# Substitutions in a minibinder against an octopus protein

The target is an immunoglobulin subtype domain-containing protein from Octopus.

Target sequence: MIPCSYITVNEGTWHSFRLSTKLLLLLTMMMMMMKSPYTSATIEMEILPREGFTFEEHEAINISCRSNLSNPDSFVLIRNGTKIVHMEYDKISNYFKAIKDTNNFQCYAYKQANFFEFSCTKMNLTCDDATSYICSVNNTYDSSPKTIPAKSS

Starting binder sequence: MKDKEFFIELTAEDYADFMEWFELLNKAKSPEEKEKLKRRFKYFMSGSPEGRKEFKKLLKEFKKEQ

Backbone model:
């Protein structure tokens, strides 16, 4: 078993790079400050039940994604790297339409003053649902991934 | 064909009713209670205020039966 946190090959003496190190730190700080707040949409995902699910006790999961964007145009839910929900806003009908199969998720959009939320519920859970999820809004802003465990009985 | 075309303008009360339903479903003790709650979700997802009013009514009835 290889310890994940051990690679300590830095006992090498890199003191000859001190000038480069200060320049590198300055560039890194500049890059961090150059991140644009105007493109800083936040996408936060919440998964219920928070403790994960068991097949004996839980009939459904809910995956919701909150965005601070006021009028998002598209929503994608990704399960284990695969798009399982893809909805796009249709201006004529004034509602979101699924443009492909939603894989047994039932989704709605909920608008509040300070956020826009996409909420997807799936019943009849399978082991495929116990995996990592990401949601994406406007094909540009992704949530951090979250993983749902399934607990055996 | 395509599954669903939904954009639901919910009130805060509608959202609270959804959260209560979800909690009840996952806390239900018997398969009969679970199935009853699952069948009622279609009223919430109907996309109409009338359906969401019916959903709220059915939730109240379910709680009285507890």
């Amino acid at each position: 078993m290889i310890p994940c946190s051990y690679i300590t090959v830095n006992e090498g003496t890199w003191h000859s790079f001190r000038l480069s190190t200060k320049l590198l730190l300055l560039l890194t700080m500049m890059m961090m400050m150059m991140k644009s707040p105007y493109t800083s949409a936040t996408i936060e995902m919440e998964i219920l039940p928070r403790e994960g699910f068991t097949f004996e006790e839980h009939e459904a999961i809910n995956i919701s994604c909150r965005s601070n964007l006021s009028n998002p145009d598209s929503f994608v839910l990704i399960r284990n790297g695969t798009k399982i929900v893809h909805m796009e806003y249709d201006k004529i009908s004034n509602y979101f339409k699924a443009i492909k199969d939603t894989n047994n998720f039932q989704c709605y959009a909920y608008k509040q003053a300070n956020f826009f939320e996409f909420s997807c519920t799936k019943m009849n859970l399978t082991c495929d649902d116990a995996t990592s999820y990401i949601c994406s809004v406007n094909n540009t802003y992704d949530s951090s991934p979250k993983t749902i465990p399934a607990k055996s009985s | 064909m395509k599954d669903k075309e939904f954009f639901i303008e919910l009130t805060a009360e509608d959202y609270a009713d959804f959260m209560e339903w979800f909690e009840l479903l996952n806390k239900a003790k018997s398969p009969e209670e679970k199935e009853k709650l699952k069948r009622r979700f279609k009223y919430f997802m109907s996309g109409s205020p009338e359906g969401r009013k019916e959903f709220k009514k059915l939730l109240k009835e379910f709680k009285k039966e507890q």

Nothing here is measured in a lab: every structure and outcome is a computer prediction.

## Round 1: E5->M + L10->A + Y15->W + M19->F

Problem: Binder E5 touches target Y95 and K97, L10 meets target Y108 and Y110, Y15 hydrogen-bonds to target E117, and M19 touches target L48. True or false: these substitutions would cost some binding.

Solution: True, predicted binding drops, so the starting design remains the current lead. A10 loses its contacts, while W15 meets target Y108, Y110 and S119 without bonding to E117. Either loss may contribute.

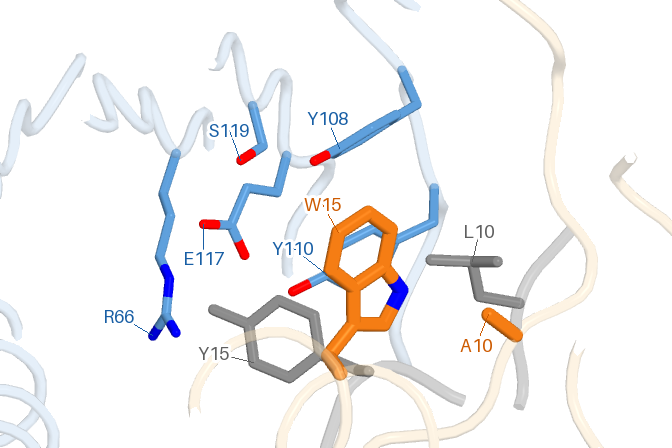
Y15->W and L10->A near target Y108, Y110 and E117, with old side chains gray, new ones orange and target residues blue. Only one of the repeated predictions is pictured each time, with dashes for its possible hydrogen bonds; a bond that most other predictions lack is treated as absent in the text.

## Round 2: T11->K + K34->H

Problem: Binder T11 grazes target Y110; K34 forms a salt bridge with target E59 and bonds to E56's backbone. Suppose both are substituted. What happens to binding?

Solution: It likely weakens sharply, and no reliable complex emerges. Histidine, shorter than lysine and mostly uncharged, may forfeit the salt bridge, though K11 could also matter.

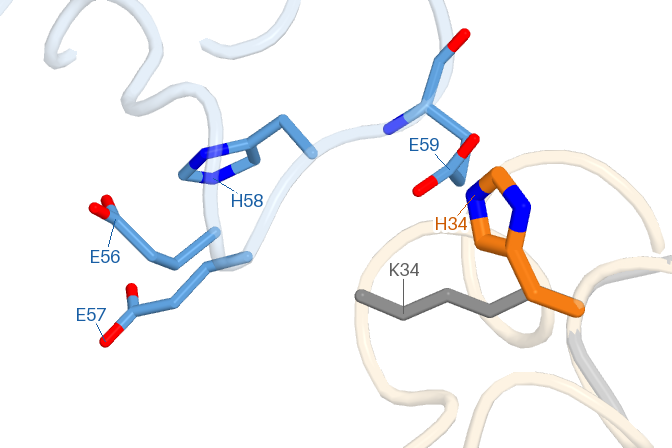
K34->H overlaid on the earlier pose, near target E56 and E59.

## Round 3: K4->W + F7->L

Problem: Binder K4 brushes target A98, and F7 rests against target Y95, F96, A109 and F116. With this pair, would the binder hold on more firmly?

Solution: No, it is predicted to hold about as firmly, and the pair is not kept. W4 grazes target T102, and L7 retains only target Y95, suggesting that the ring at 7 is dispensable.

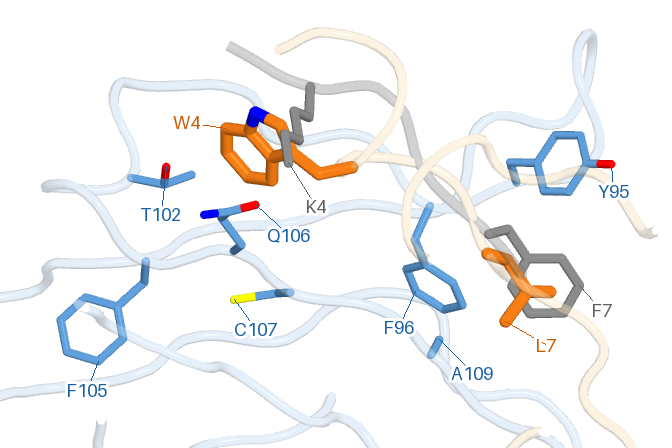
F7->L and K4->W near target Y95, F96 and T102.

## Round 4: M19->A + K34->R + K38->E + F41->A

Problem: Binder M19 touches target L48, both lysines pair with target E59, and F41 lies against target Q106, T121 and M123. Does this set cost any binding?

Solution: Yes, the predicted loss is large, leaving the binder's placement uncertain. E38 may repel target E59, and the alanines remove packing surface, but these effects cannot be separated.

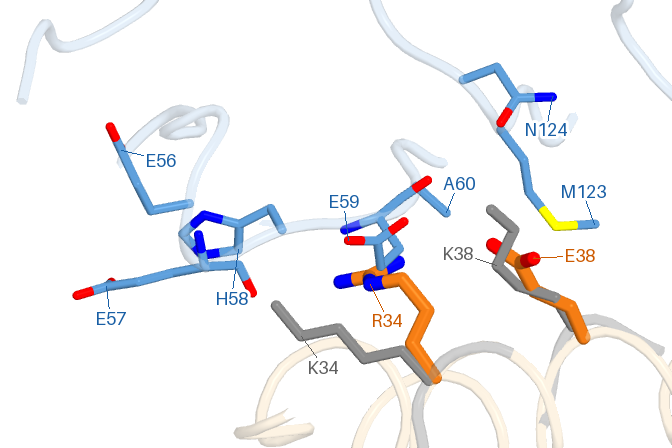
K38->E and K34->R overlaid on the earlier pose, near target E59 and M123.

## Round 5: L10->K + F22->H

Problem: Binder loop residue L10 meets target Y108 and Y110; F22, in the first helix, covers target L48, A60, I61 and N62. True or false: this pair would sacrifice binding.

Solution: True, computed binding falls steeply, with no dependable pose. Both substitutions put polar groups where hydrophobic ones sat, which plausibly spoils the packing.

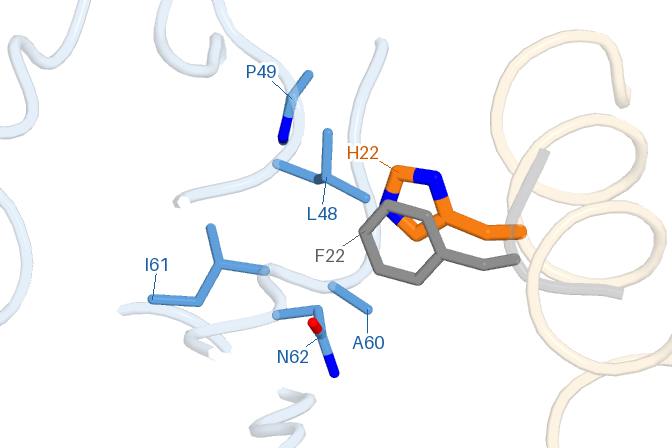
F22->H overlaid on the earlier pose, near target L48, A60 and I61.

## Round 6: F6->I + F22->S

Problem: Binder F6 shares a backbone hydrogen bond with target F96, while F22 covers the patch around target L48. Suppose both change. How does binding respond?

Solution: It probably weakens greatly, and the complex is unresolved. Isoleucine can still make backbone bonds, so tiny, polar S22 is the likelier cause, though it is not tested alone.

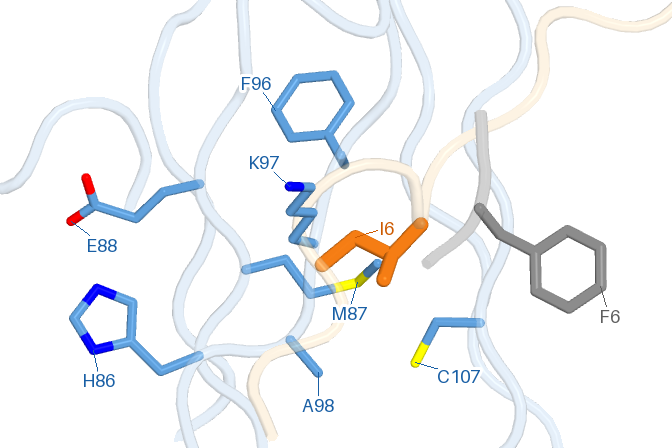
F6->I overlaid on the earlier pose, near target F96 and K97.

## Round 7: F44->I + M45->L

Problem: In the binder's second helix, F44 touches target Y108 and M45 touches target Q106. Would these replacements give a firmer hold?

Solution: No, the modelled hold is far weaker, without a trustworthy pose. Both replacements are hydrophobic, so shape may matter, perhaps the ring-to-ring contact with target Y108.

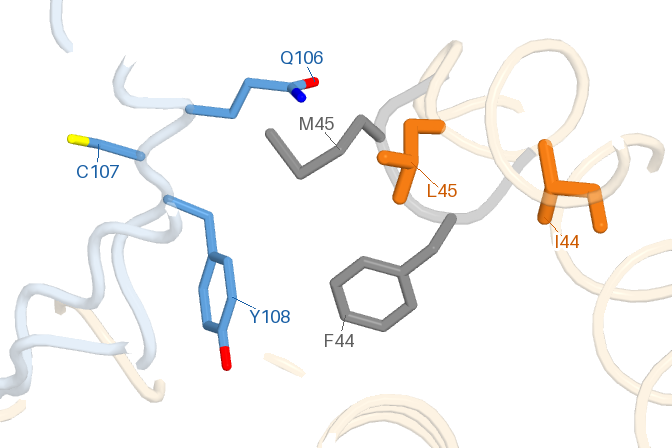
M45->L and F44->I overlaid on the earlier pose, near target Q106 and Y108.

## Round 8: A12->L + M45->F

Problem: Binder A12 skims target Y110 and Q112, and M45 rests on target Q106. Does enlarging both cost anything?

Solution: Yes, predicted binding declines. Yet L12 now leans on target Y110, and F45 reaches target Q106, C107 and Y108. The contacts do not explain the loss.

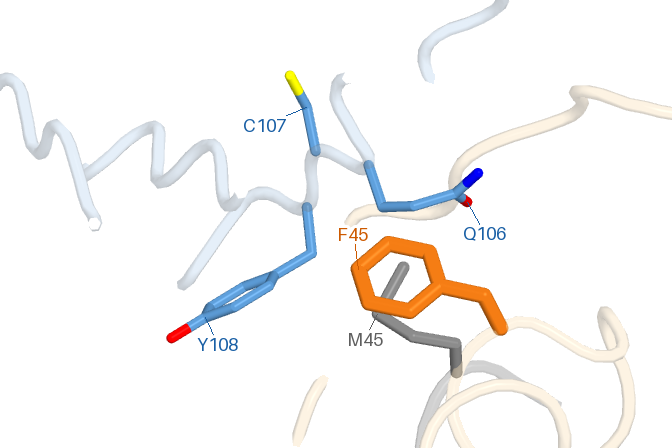
M45->F near target Q106, C107 and Y108.

## Round 9: K2->Y + D3->T + E5->Y + I8->P

Problem: In the binder's opening loop, K2 and D3 lack steady contacts, E5 touches target Y95 and K97, and I8 touches target Y108. True or false: this set would reduce binding.

Solution: False, predicted binding improves, and this becomes the current lead. Y2 and T3 brush target A98, Y5 rests on target K97, and P8 grazes target Y95. Binder F6 gains target Y108. Proline may stiffen the loop usefully, but no single substitution can be credited.

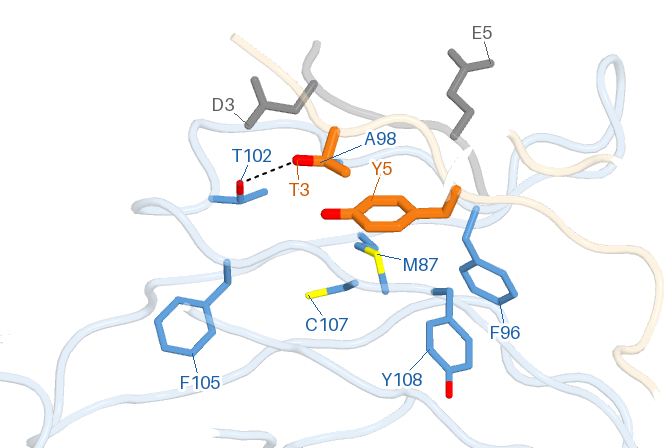
E5->Y and D3->T near target F96 and A98, with the old binder overlaid on the new pose.

## Round 10: Y5->A + Y15->W + M19->I + K38->S

Problem: Binder Y5, Y15 and M19 respectively touch target K97, Y110 and, faintly, L48; K38 pairs with target E59. Suppose all four change. What follows for binding?

Solution: It likely falls a long way, and no clear pose remains. Serine cannot replace the salt bridge to target E59, one of several possible causes.

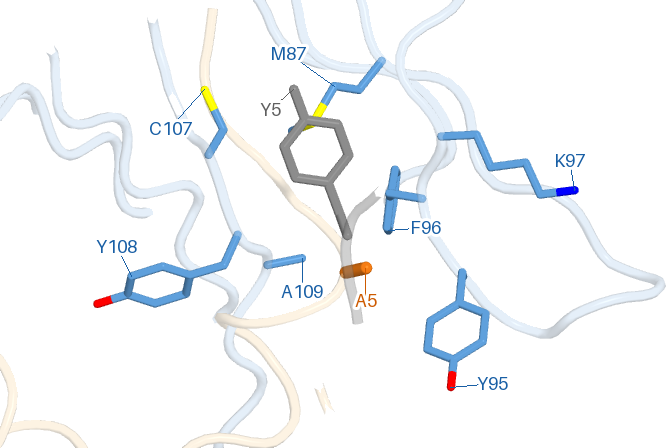
Y5->A overlaid on the earlier pose, near target Y95 and K97.

## Round 11: F18->Q + W21->I

Problem: On the binder's first helix, F18 meets target N62 and Y108, and W21 covers target T121 and M123. Would this variant grip more firmly?

Solution: No, far less firmly by prediction, with its position in doubt. Removing two broad rings probably leaves the helix fitting poorly against the target's strands.

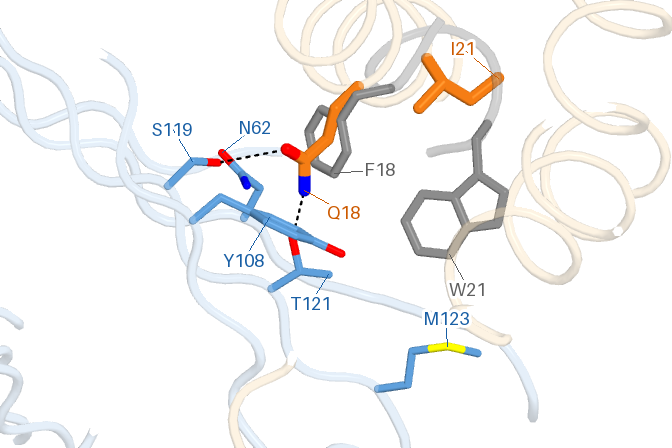
F18->Q and W21->I near target N62, Y108, T121 and M123.

## Round 12: M1->K + F7->Y + F18->S + K38->L

Problem: Binder M1 grazes target K100, F7 touches target Y95, F18 meets target N62 and Y108, and K38 pairs with target E59. Does this combination cost binding?

Solution: Yes, a great deal is predicted to go, and no convincing complex forms. Losing the ring at 18 or the charge at 38 could be responsible.

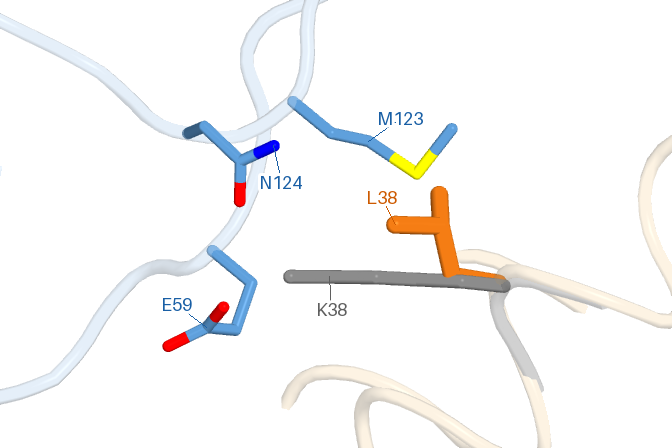
K38->L overlaid on the earlier pose, near target E59, M123 and N124.

## Round 13: F7->A + F18->Y

Problem: Binder F7 touches target Y95, while F18 sits against target N62 and Y108. True or false: this pair would give up some binding.

Solution: False, it gains predicted binding and becomes the current lead. Y18 keeps target Y108 and hydrogen-bonds to target N62, S119 and T121. Binder A7 and Y5 form backbone bonds with target F96 and A98, respectively. The hydroxyl appears to suit that polar patch, and alanine may let the loop lie closer; either could drive the gain.

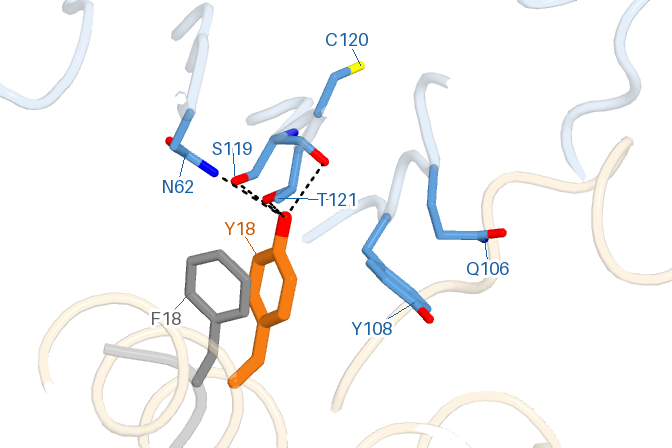
F18->Y near target N62, Y108, S119 and T121.

## Round 14: A12->E + M45->Q

Problem: Binder A12 rests on target Y110, and M45 lightly contacts target Q106 and Y108. Suppose both become polar. What happens to binding?

Solution: It likely improves, making this the current lead. E12 still touches target Y110, Q45 skims target Y108 and M123, and binder Y15 gains target S119. These small shifts do not clearly explain the improvement.

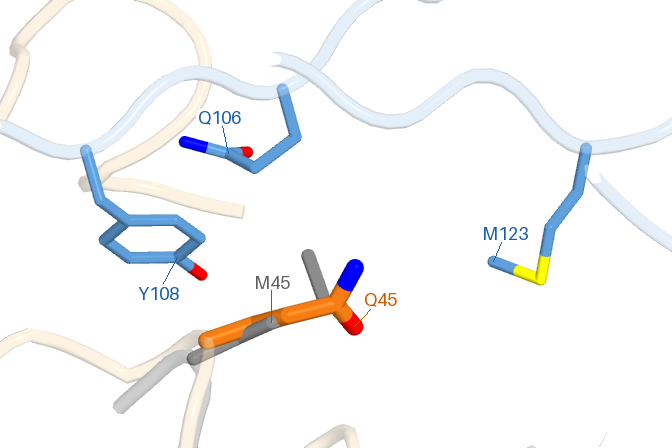
M45->Q near target Q106, Y108 and M123.

## Round 15: Y15->M + L58->R

Problem: Binder Y15 touches target Y110 and S119 and hydrogen-bonds to E117; L58, in the binder's third helix, has no lasting target contact. Would this pair tighten the hold?

Solution: No, the predicted hold loosens. M15 keeps only target Y110, and the loop's backbone bonds to target F96 and A98 disappear. As in round 1, losing the tyrosine hydroxyl may matter, although R58 could act indirectly.

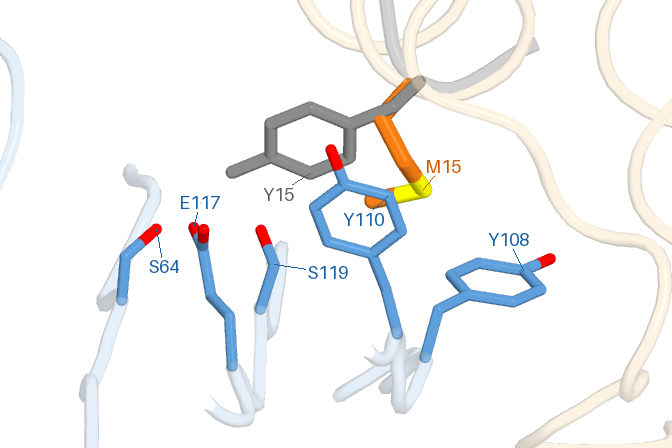
Y15->M near target Y110, E117 and S119.

## Round 16: K4->E + E9->Q + L10->A + L25->M

Problem: Binder K4 brushes target T102, F105 and Q106; E9 touches target A109; L10 meets target Y108 and A109; L25 meets target E59 and M123. Is there a cost in binding?

Solution: Yes, a large computed one, with no credible placement. As in round 1, alanine at 10 may be too short to reach target Y108, but neither round isolates it.

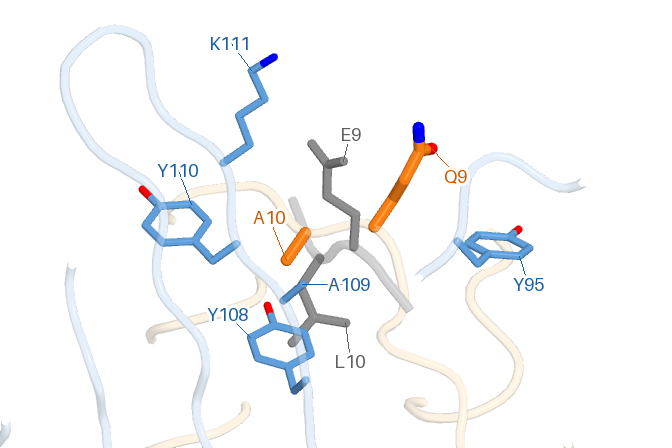
L10->A and E9->Q near target Y108, A109 and Y110.

## Round 17: Y5->K + E9->D + L25->D + Q45->D

Problem: Binder Y5 bonds to target A98's backbone, E9 touches target A109, L25 meets target E59 and M123, and Q45 skims target Y108 and M123. True or false: binding would suffer.

Solution: True, severely so in the prediction, which settles on no firm pose. D25 would bring negative charge beside target E59, a plausible but unproven cause.

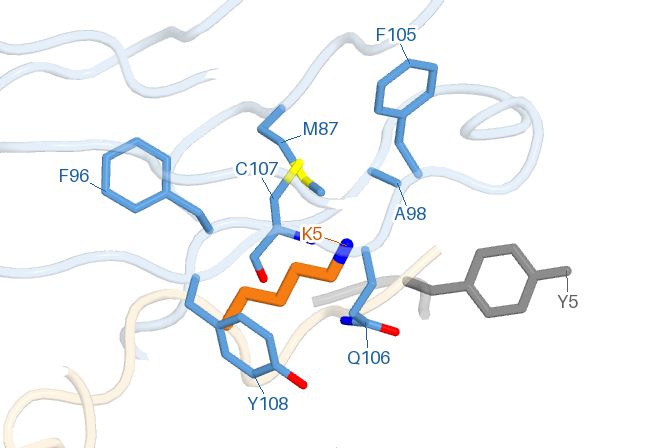
Y5->K overlaid on the earlier pose, near target F96 and A98.

## Round 18: T11->S + S46->Q

Problem: Binder T11 just reaches target Y110, and S46 has no consistent target contact. Suppose both are replaced. How does binding fare?

Solution: It probably changes little, and the current lead stays. S11 still grazes target Y110 and Q46 finds no steady partner, suggesting that both positions are peripheral.

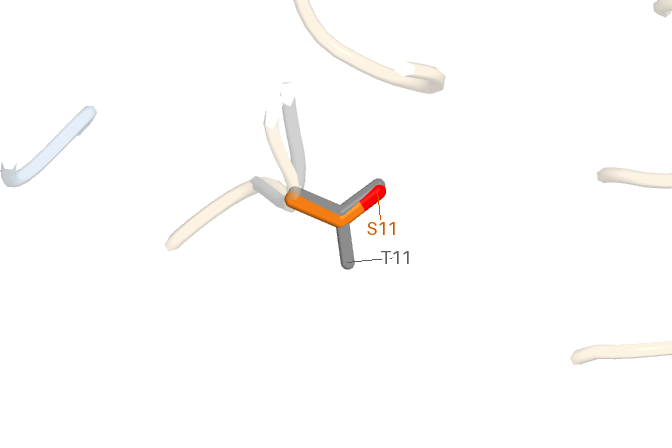
T11->S, with no target residue near enough to draw.

## Round 19: A7->F + F41->Y

Problem: Binder A7 bonds to target F96's backbone and touches C107 and Y108; binder F41 also touches target Y108. Would the larger residues hold more firmly?

Solution: No, a weaker hold is predicted. F7 reaches more target residues and Y41 hydrogen-bonds to target Y108, but binder P8 loses its backbone bond with target A109. Bulk at 7 may displace the loop, though Y41 could share the blame.

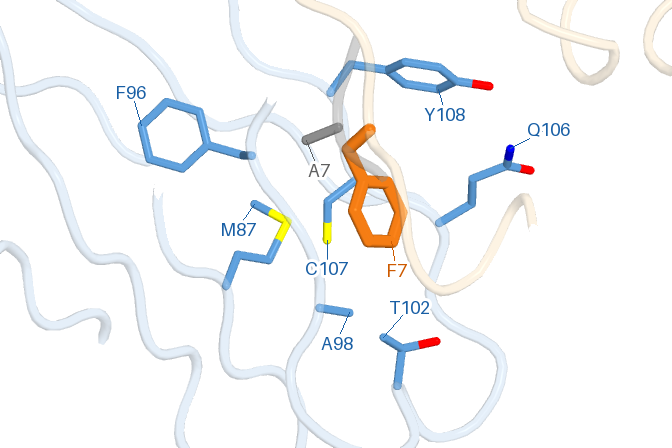
A7->F near target M87, F96, A98 and C107.

## What this target wants from a binder

The best design comes from round 14 and is predicted to bind far better than the start. It carries K2->Y + D3->T + E5->Y + F7->A + I8->P + A12->E + F18->Y + M45->Q.

Final sequence: MYTKYFAPELTEEDYADYMEWFELLNKAKSPEEKEKLKRRFKYFQSGSPEGRKEFKKLLKEFKKEQ

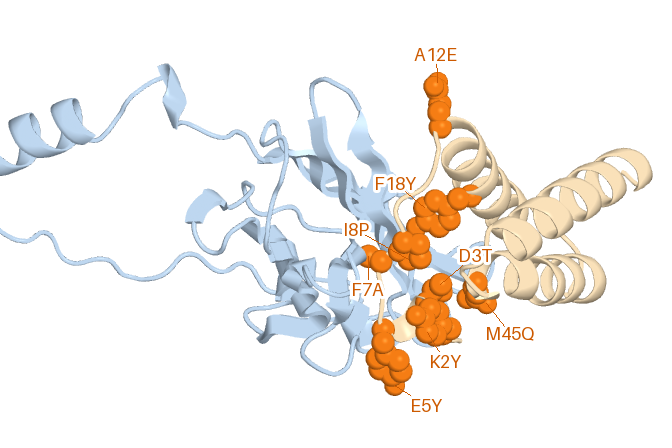
The whole final complex, with the target pale blue, the binder pale orange and side chains differing from the start as orange spheres.

Every round combines substitutions, so preferences at single positions are inferences. The predictions favor an opening loop whose backbone bonds to target A98, F96 and A109 through binder positions 5, 7, 8 and 10, with a small residue at 7 and leucine at 10.

Along the binder's first helix, they favor tyrosine at 15 for target E117 and at 18 for target N62, S119 and T121. Large hydrophobic side chains at 21, 22 and 25 cover target L48, A60 and M123. On the second helix, they favor lysines at 34 and 38 beside target E59, and phenylalanines at 41 and 44 against target Y108.

The predictions argue against stripping the helices of these rings, removing those positive charges, placing acids near target E59, or adding bulk merely to gain contacts.